# Nanobody edits at the surface of a Flavobacteriaceae cysteine dioxygenase

The nanobody covered a patch of a Flavobacteriaceae cysteine dioxygenase where a phenylalanine and a methionine on a short helix lay among lysine-bearing strands and acidic loops. All structures and effects reported here were computed, with each effect based on a structure prediction model's assessment of the interface.

Target sequence: MNSTKIPQDPVQTLSELISVLDEEERANYTTILKSLNLPITEFEKYATWSNTCYTRNCIVENENFELILICWENEQSTPVHDHGGEECWVRFLKGEFKENIYKENDEGQLDIVKTTRTQSGDISYMVDFMGYHNLENLSNKRSMSLHLYAKPIKDCNVYDVKRNKFVRKELSYDTLEGIQQTKTKKTKKSICLN

Starting nanobody: EVQLVESGGGLVQTGDSLRLSCAASGSTSPIYSAAWFRQAPGKQRELVARVEASGSTRYADFAKVRFTISRDTAKQTVYLQMSSLRPEDTAVYYCAVDIDNKAYWGQGTQVTVSS

Predicted starting complex, target first:
Amino acid sequence: MNSTKIPQDPVQTLSELISVLDEEERANYTTILKSLNLPITEFEKYATWSNTCYTRNCIVENENFELILICWENEQSTPVHDHGGEECWVRFLKGEFKENIYKENDEGQLDIVKTTRTQSGDISYMVDFMGYHNLENLSNKRSMSLHLYAKPIKDCNVYDVKRNKFVRKELSYDTLEGIQQTKTKKTKKSICLN
Amino acid sequence: EVQLVESGGGLVQTGDSLRLSCAASGSTSPIYSAAWFRQAPGKQRELVARVEASGSTRYADFAKVRFTISRDTAKQTVYLQMSSLRPEDTAVYYCAVDIDNKAYWGQGTQVTVSS
């Protein structure tokens, strides 16, 4: 359903983005994310970095959506995964990425059906009936992406290469509202598998 | 420009059957995969059934026995056959399709099941 409350001007701060997302229906989220005109400095205060895995930095989580900044060192990538049953938008904020989209064939094997190289400002959209994807930082430097889920998710299916199958993985944040999160044994095996 | 039209909803009684249809127009590319979702008032939207590009289907637990998703690729149409309907199936039902790795969502069709 279309809403009449789509912003007339670009969204310029994270507070404005959160307010608009709180007020709007998910049908308008693509338009809202395309309208962003946030300086990268709005995101830097949430950014954390790790040489072993990209980081998941939750900016806001509420009953209606979760907004996550992912920070990528050079050559970091996700495994092949789905999105826990929810709609996910990725806005690429800084750097260049490769996205592969995978679908299961008649024999239960994963085929790549599309490969895209993205630039800053591009948006990718996934929901589980569309298949799986992975993202890889192609920049020779740090990159950032903004991830919006239309409801918070707690787990998703991740392809385990050693087992040749999808396994359900519990998701965790590296930071929540800028605060480092304590790791537990369950969260040591986050979506980023070395 | 791709447009989706859902139809087949309405008011029925417990135990009745309905067939929902979702027709895509404005594209020369085939539907790769599709799903039906539903949302009851005050509840979160939930998956009902999906059909993947391979033809494989998946169903929510409440739908496994009573509902069937199918598609007719020649007509660019996706169906949800619902049988043995119950009052808790009352919801707006939404069709979603994947064409060329883009998702398109229908506007929703109301299904109301009275006791």
């Amino acid at each position: 359903m279309n809403s009449t409350k789509i912003p007339q001007d670009p969204v310029q701060t994270l507070s404005e983005l959160i307010s608009v997302l709180d007020e709007e229906e998910r049908a308008n989220y693509t338009t809202i994310l395309k309208s962003l005109n946030l300086p990268i400095t709005e995101f830097e205060k949430y950014a954390t970095w790790s040489n072993t895995c990209y980081t998941r930095n939750c900016i806001v989580e509420n009953e209606n959506f979760e907004l996550i900044l992912i920070c990528w060192e050079n050559e970091q990538s996700t495994p092949v995964h789905d999105h826990g049953g929810e709609e996910c938008w990725v806005r690429f904020l800084k750097g260049e990425f490769k996205e592969n989209i995978y679908k299961e064939n008649d024999e239960g094997q994963l085929d790549i059906v599309k490969t895209t190289r993205t630039q800053s400002g591009d948006i990718s959209y996934m929901v589980d009936f569309m298949g799986y994807h992975n993202l890889e930082n192609l920049s020779n430097k740090r990159s950032m992406s903004l991830h919006l889920y239309a409801k918070p998710i707690k787990d998703c299916n991740v392809y385990d290469v050693k087992r040749n199958k999808f396994v359900r993985k519990e998701l965790s944040y590296d930071t929540l509202e800028g605060i480092q999160q304590t790791k537990t044994k369950k969260t040591k095996k986050s979506i980023c598998l070395n | 420009e791709v447009q989706l039209v859902e139809s087949g909803g309405g008011l029925v009684q417990t135990g009745d059957s309905l067939r929902l249809s979702c027709a895509a127009s404005g594209s020369t590319s085939p539907i790769y995969s599709a799903a039906w979702f539903r949302q009851a008032p005050g509840k979160q939207r939930e998956l009902v059934a999906r059909v993947e590009a391979s033809g494989s289907t998946r169903y929510a637990d409440f739908a496994k026995v009573r509902f069937t998703i199918s598609r007719d690729t020649a007509k660019q149409t996706v169906y949800l056959q619902m049988s043995s309907l119950r009052p808790e199936d009352t919801a707006v039902y939404y069709c979603a399709v994947d064409i060329d790795n883009k998702a398109y969502w229908g506007q929703g069709t109301q299904v109301t099941v009275s006791s």

Numbering runs sequentially along each chain, without an antibody scheme. Target residues are labelled as such, and all others belong to the binder. Each trial was compared with the parent sequence, the best design up to that point.

## Trial 1: D98T and K102S

In CDR3, D98 formed a salt bridge with target K103 and rested against target M130, which K102 only grazed. Replacing them with threonine and serine gave a large predicted loss. The model could not place the variant reliably. Threonine cannot form the salt bridge, a plausible cause, although K102S may have contributed.

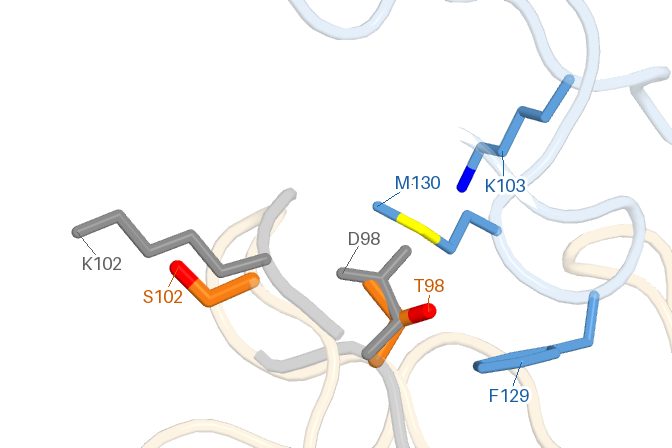
D98T and K102S near target K103, F129 and M130, with old side chains gray, new ones orange and target residues blue. Throughout, dashed lines are the polar contacts of just the one model drawn; the description keeps to bonds found in a majority of the models.

## Trial 2: A35W and A103V

Both edits enlarged an alanine: A35 in CDR1 lay against target F129, and A103 in CDR3 against target Y125 and M130. Predicted binding was sharply reduced, and no dependable pose emerged. These close-fitting sites probably lacked room for the added bulk, particularly a tryptophan.

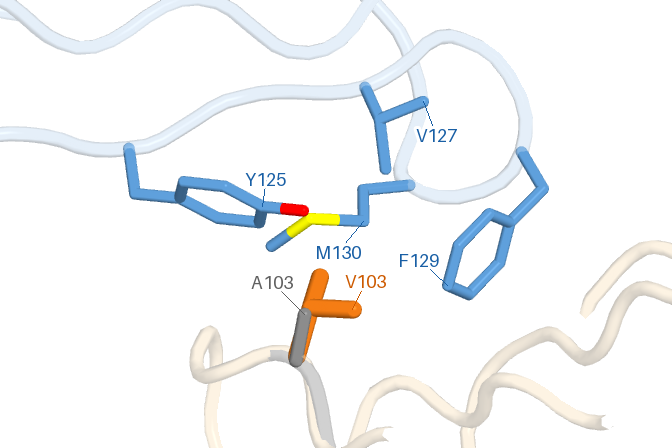
A103V laid onto the earlier design's pose, beside target Y125, V127, F129 and M130.

## Trial 3: R58K and N101G

R58 in CDR2 hydrogen-bonded to target Y132, while N101 in CDR3 contacted target I101 and K114. With lysine and glycine in their places, the modelled interaction got weaker. K58 made no lasting contact, and G101 merely brushed target K114 and M130. The salt bridge to target K103 shifted from D98 to E52, which apparently did not make up for the lost contacts.

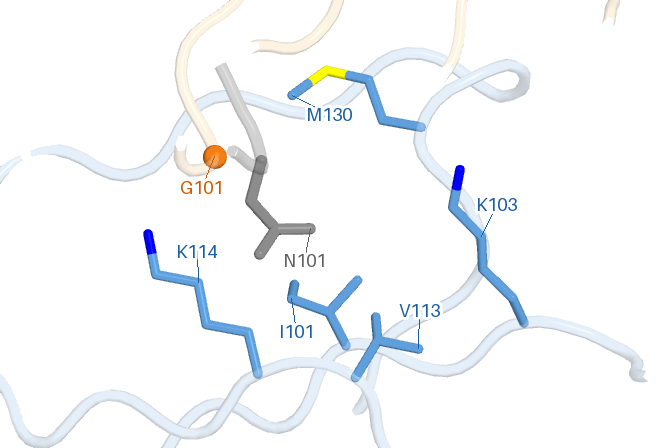
N101G with target I101, K103, V113, K114 and M130.

## Trial 4: S33D and D100L

S33 in CDR1 hydrogen-bonded to the backbone of target F129, and D100 in CDR3 lightly touched target K114. The pair of edits was predicted to be very harmful. D33 gained a salt bridge with target K103 and lay against target F129, but the backbone bond disappeared, as did one from W105 to target Y125. L100 found no stable partner. A carboxylate may have been costly to bury beside the phenylalanine, even with a lysine nearby.

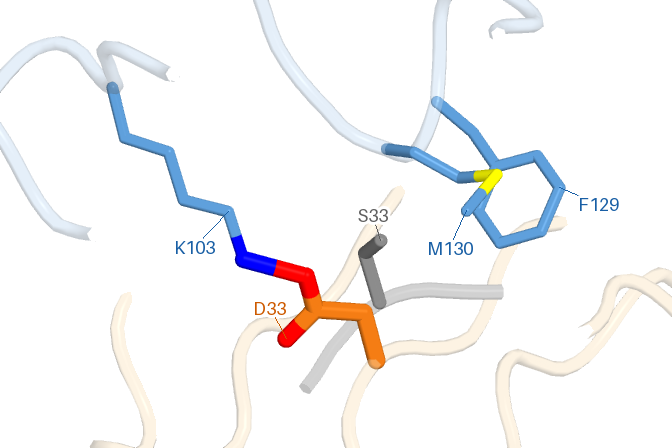
S33D with target K103, F129 and M130.

## Trial 5: R50Y and S54Y

Two CDR2 residues became tyrosine. R50 had contacted target D128 and F129 and hydrogen-bonded to the target D128 backbone, while S54 had skimmed the target loop at E104, N105 and D106. Predicted binding was improved, and this variant became the parent sequence.

Y50 lost the hydrogen bond but still lay against both residues, and Y54 settled on target N105 and D106. Y32 also gained a hydrogen bond to the target E104 backbone. Broader aromatic contact probably helped, though neither edit was tested alone.

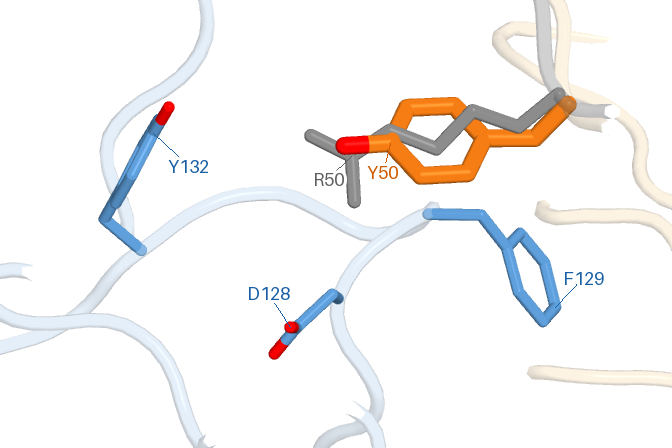
R50Y with target D128, F129 and Y132.

## Trial 6: A34I and D98I

A34 in CDR1 had no consistent target contact, whereas D98 paired with target K103 and touched target F129 and M130. Isoleucine at both positions produced a predicted loss. I34 stayed off the interface, and I98 kept the nonpolar contacts without the salt bridge. The framework gained contacts, but Y32 lost its hydrogen bond and A103 left target Y125. Nonpolar contact seemed an incomplete substitute for the charge pair.

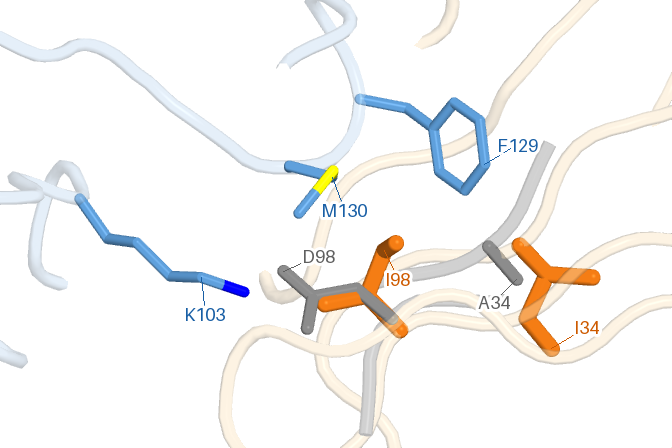
D98I and A34I with target K103, F129 and M130.

## Trial 7: D98F and N101Y

These edits put aromatic rings at two CDR3 positions that engaged target K103, D98 by a salt bridge and N101 by a hydrogen bond. The modelled interaction got much weaker. F98 lay against target F129 and M130, and Y101 against target V113 and K114. Neither bonded to target K103, and Y32 again lost its hydrogen bond. Depriving the lysine of its polar partners was a likely cost.

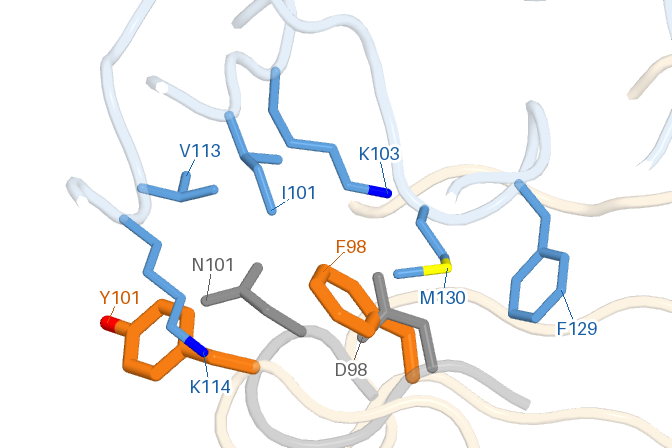
N101Y and D98F with target I101, K103, V113, K114, F129 and M130.

## Trial 8: Y54N and N101Y

Y54 covered target N105 and D106, and N101 bonded to target K103 while touching target K114. A large predicted loss followed their replacement. N54 retained only a faint contact with target D106. Y101 spread over target I101, V113 and K114 and bonded to the target V113 backbone, yet the D98 salt bridge and Y32 hydrogen bond were lost. The bulky ring may have displaced neighbouring interactions.

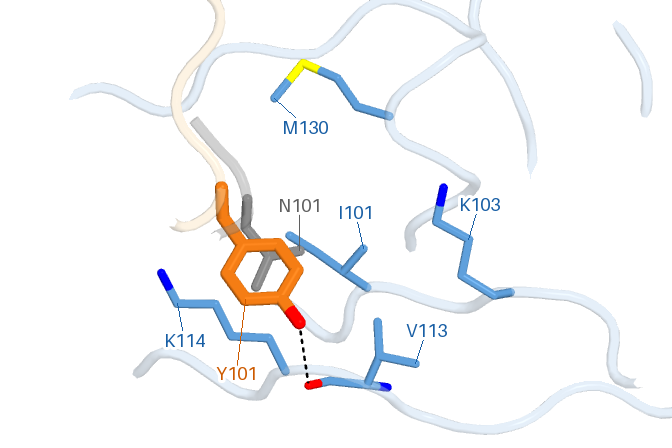
N101Y with target I101, K103, V113, K114 and M130.

## Trial 9: A35D and D98H

A35 and D98 both bordered target F129, with D98 also paired to target K103. Aspartate at 35 and histidine at 98 were together predicted to be very harmful, and the binder's placement became uncertain. Burying a charge against the phenylalanine or removing the lysine's acidic partner could each explain this.

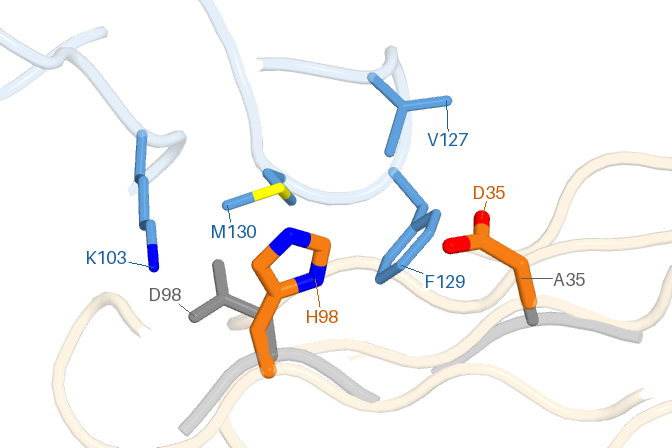
D98H and A35D laid onto the earlier design's pose, beside target K103, V127, F129 and M130.

## Trial 10: Y32L and N101D

Y32 in CDR1 leaned on target K103 and bonded to the target E104 backbone, and N101 bonded to target K103. With leucine and aspartate substituted, predicted binding was reduced. L32 still touched target K103 and D101 touched target K114, but both hydrogen bonds were gone, which probably accounted for the decline. Despite the nearby lysines, D101 formed no salt bridge.

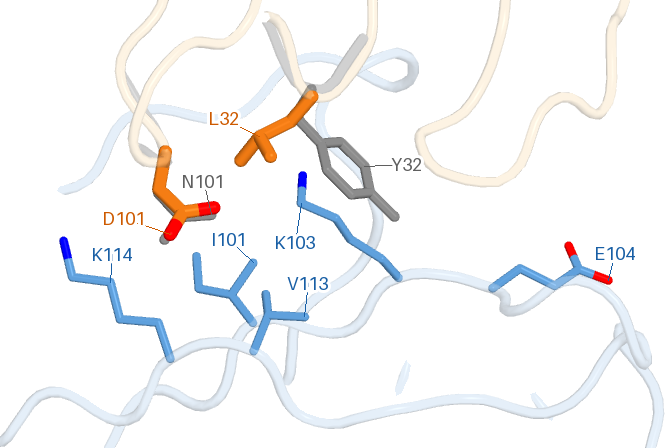
N101D and Y32L with target I101, K103, E104, V113 and K114.

## Trial 11: Y32F and D98T

The edits removed the hydroxyl of Y32, which bonded to the target E104 backbone, and the charge of D98, which paired with target K103. The predicted loss was large. F32 contacted target K103 and V113, while T98 hardly reached target F129 and M130. Hydrogen bonds from N101 to target K103 and W105 to target Y125 also vanished, suggesting that these polar contacts supported one another.

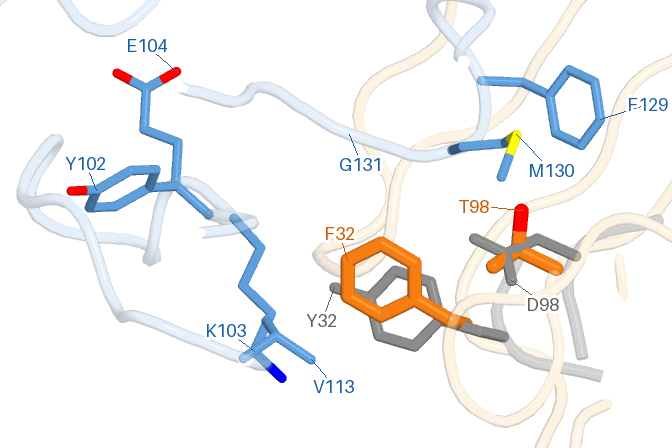
Y32F and D98T with target Y102, K103, E104, V113, F129, M130 and G131.

## Trial 12: S33M and S56Y

S33 sat against target F129 and bonded to its backbone, while S56 in CDR2 was at the fringe of target E104. Enlarging both made the modelled interaction far weaker and left no trustworthy pose. Methionine may have crowded the phenylalanine, although an effect of Y56 could not be excluded.

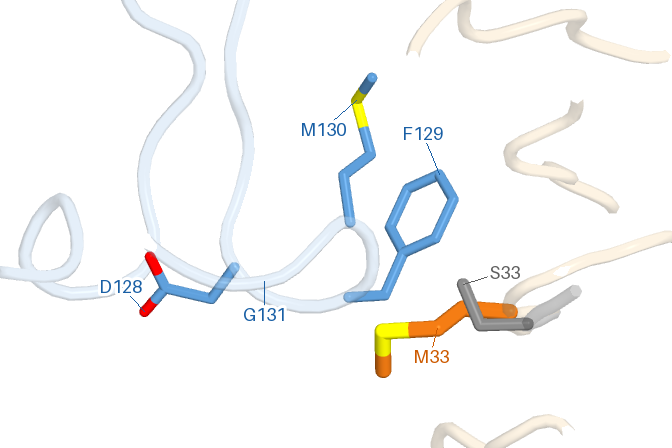
S33M laid onto the earlier design's pose, beside target D128, F129, M130 and G131.

## Trial 13: S33G and E52R

S33G removed the side chain bonded to the target F129 backbone, and E52R reversed a CDR2 charge that sat close to the similarly charged target E104. The result was a predicted gain, and both edits entered the parent sequence.

R52 formed a salt bridge with target E104, hydrogen-bonded to target Y132 and the target D128 backbone, and lay against target F129 and Y132. G33 only skimmed target F129. Y32 now bonded to target E104 itself instead of its backbone, while W105 lost its bond to target Y125. Turning repulsion into attraction was the likeliest benefit, and glycine may have made room for the arginine.

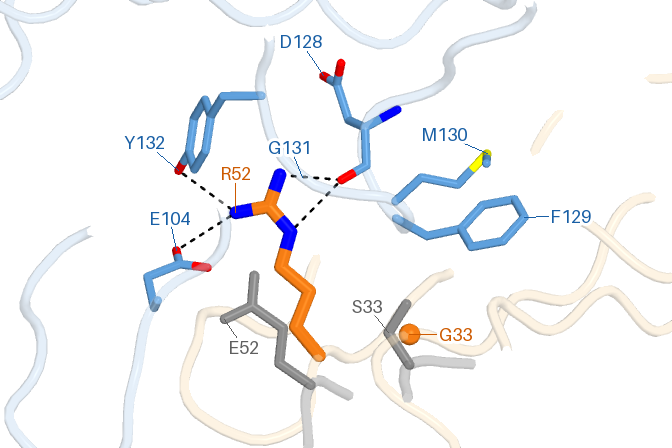
E52R and S33G with target E104, D128, F129, M130, G131 and Y132.

## Trial 14: Y50S and R52K

Y50 covered target D128 and F129, and R52 linked target E104, D128, F129 and Y132. Shortening them to serine and lysine was predicted to be harmful. S50 scarcely reached target F129. K52 kept the salt bridge and the bond to target Y132 but lost the backbone bond. New salt bridges from R58 to target D82 and D128 apparently did not offset the thinner coverage around the phenylalanine.

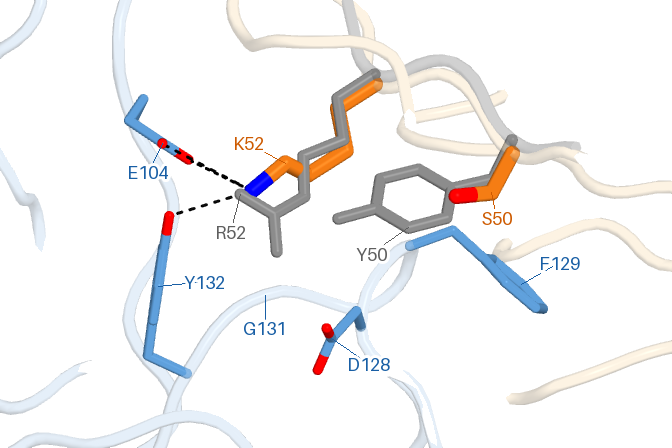
R52K and Y50S with target E104, D128, F129, G131 and Y132.

## Trial 15: Y54D and N101S

Y54 lay along target E104, N105 and D106, while N101 bonded to target K103 and touched target K114. After both edits, predicted binding was essentially unchanged, and the parent sequence was retained. S101 preserved the hydrogen bond. D54 gave up the ring's contacts and brought a like charge near target E104, while R58 gained a salt bridge with target D128. Either these effects balanced or position 54 mattered little.

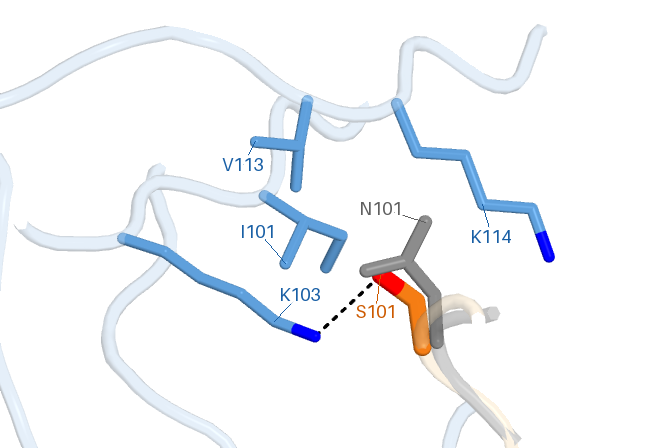
N101S with target I101, K103, V113 and K114.

## The best design and what the predictions favor

The best design came from trial 13 and carried S33G, R50Y, E52R and S54Y. Its predicted binding was greatly improved over the start, and its interface was modelled with confidence.

Final sequence: EVQLVESGGGLVQTGDSLRLSCAASGSTSPIYGAAWFRQAPGKQRELVAYVRAYGSTRYADFAKVRFTISRDTAKQTVYLQMSSLRPEDTAVYYCAVDIDNKAYWGQGTQVTVSS

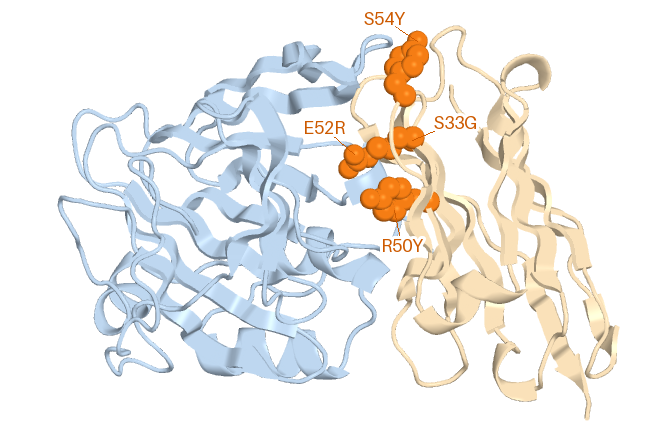
The whole final complex, with the target pale blue, the binder pale orange and side chains that differ from the start as orange spheres.

Because edits came in pairs, preferences at single positions remain inferences. The predictions favor a close fit around target F129 and M130, with small residues at 33, 35 and 103 and tyrosine at 50. F37 and A96 completed this enclosure, while framework Q44 and R45 held the target's E24 to A27 segment and R45 paired with target E87.

Around that core, they favor matched polar groups: arginine at 52 and tyrosine at 32 for target E104, and aspartate at 98 with a small, neutral hydrogen-bonding residue such as asparagine or serine at 101 for target K103. Position 54 appeared more tolerant. The changes to avoid are added bulk or acidic side chains at 33 and 35, tyrosine at 101, and replacement of D98, which accompanied a predicted loss every time it was tried.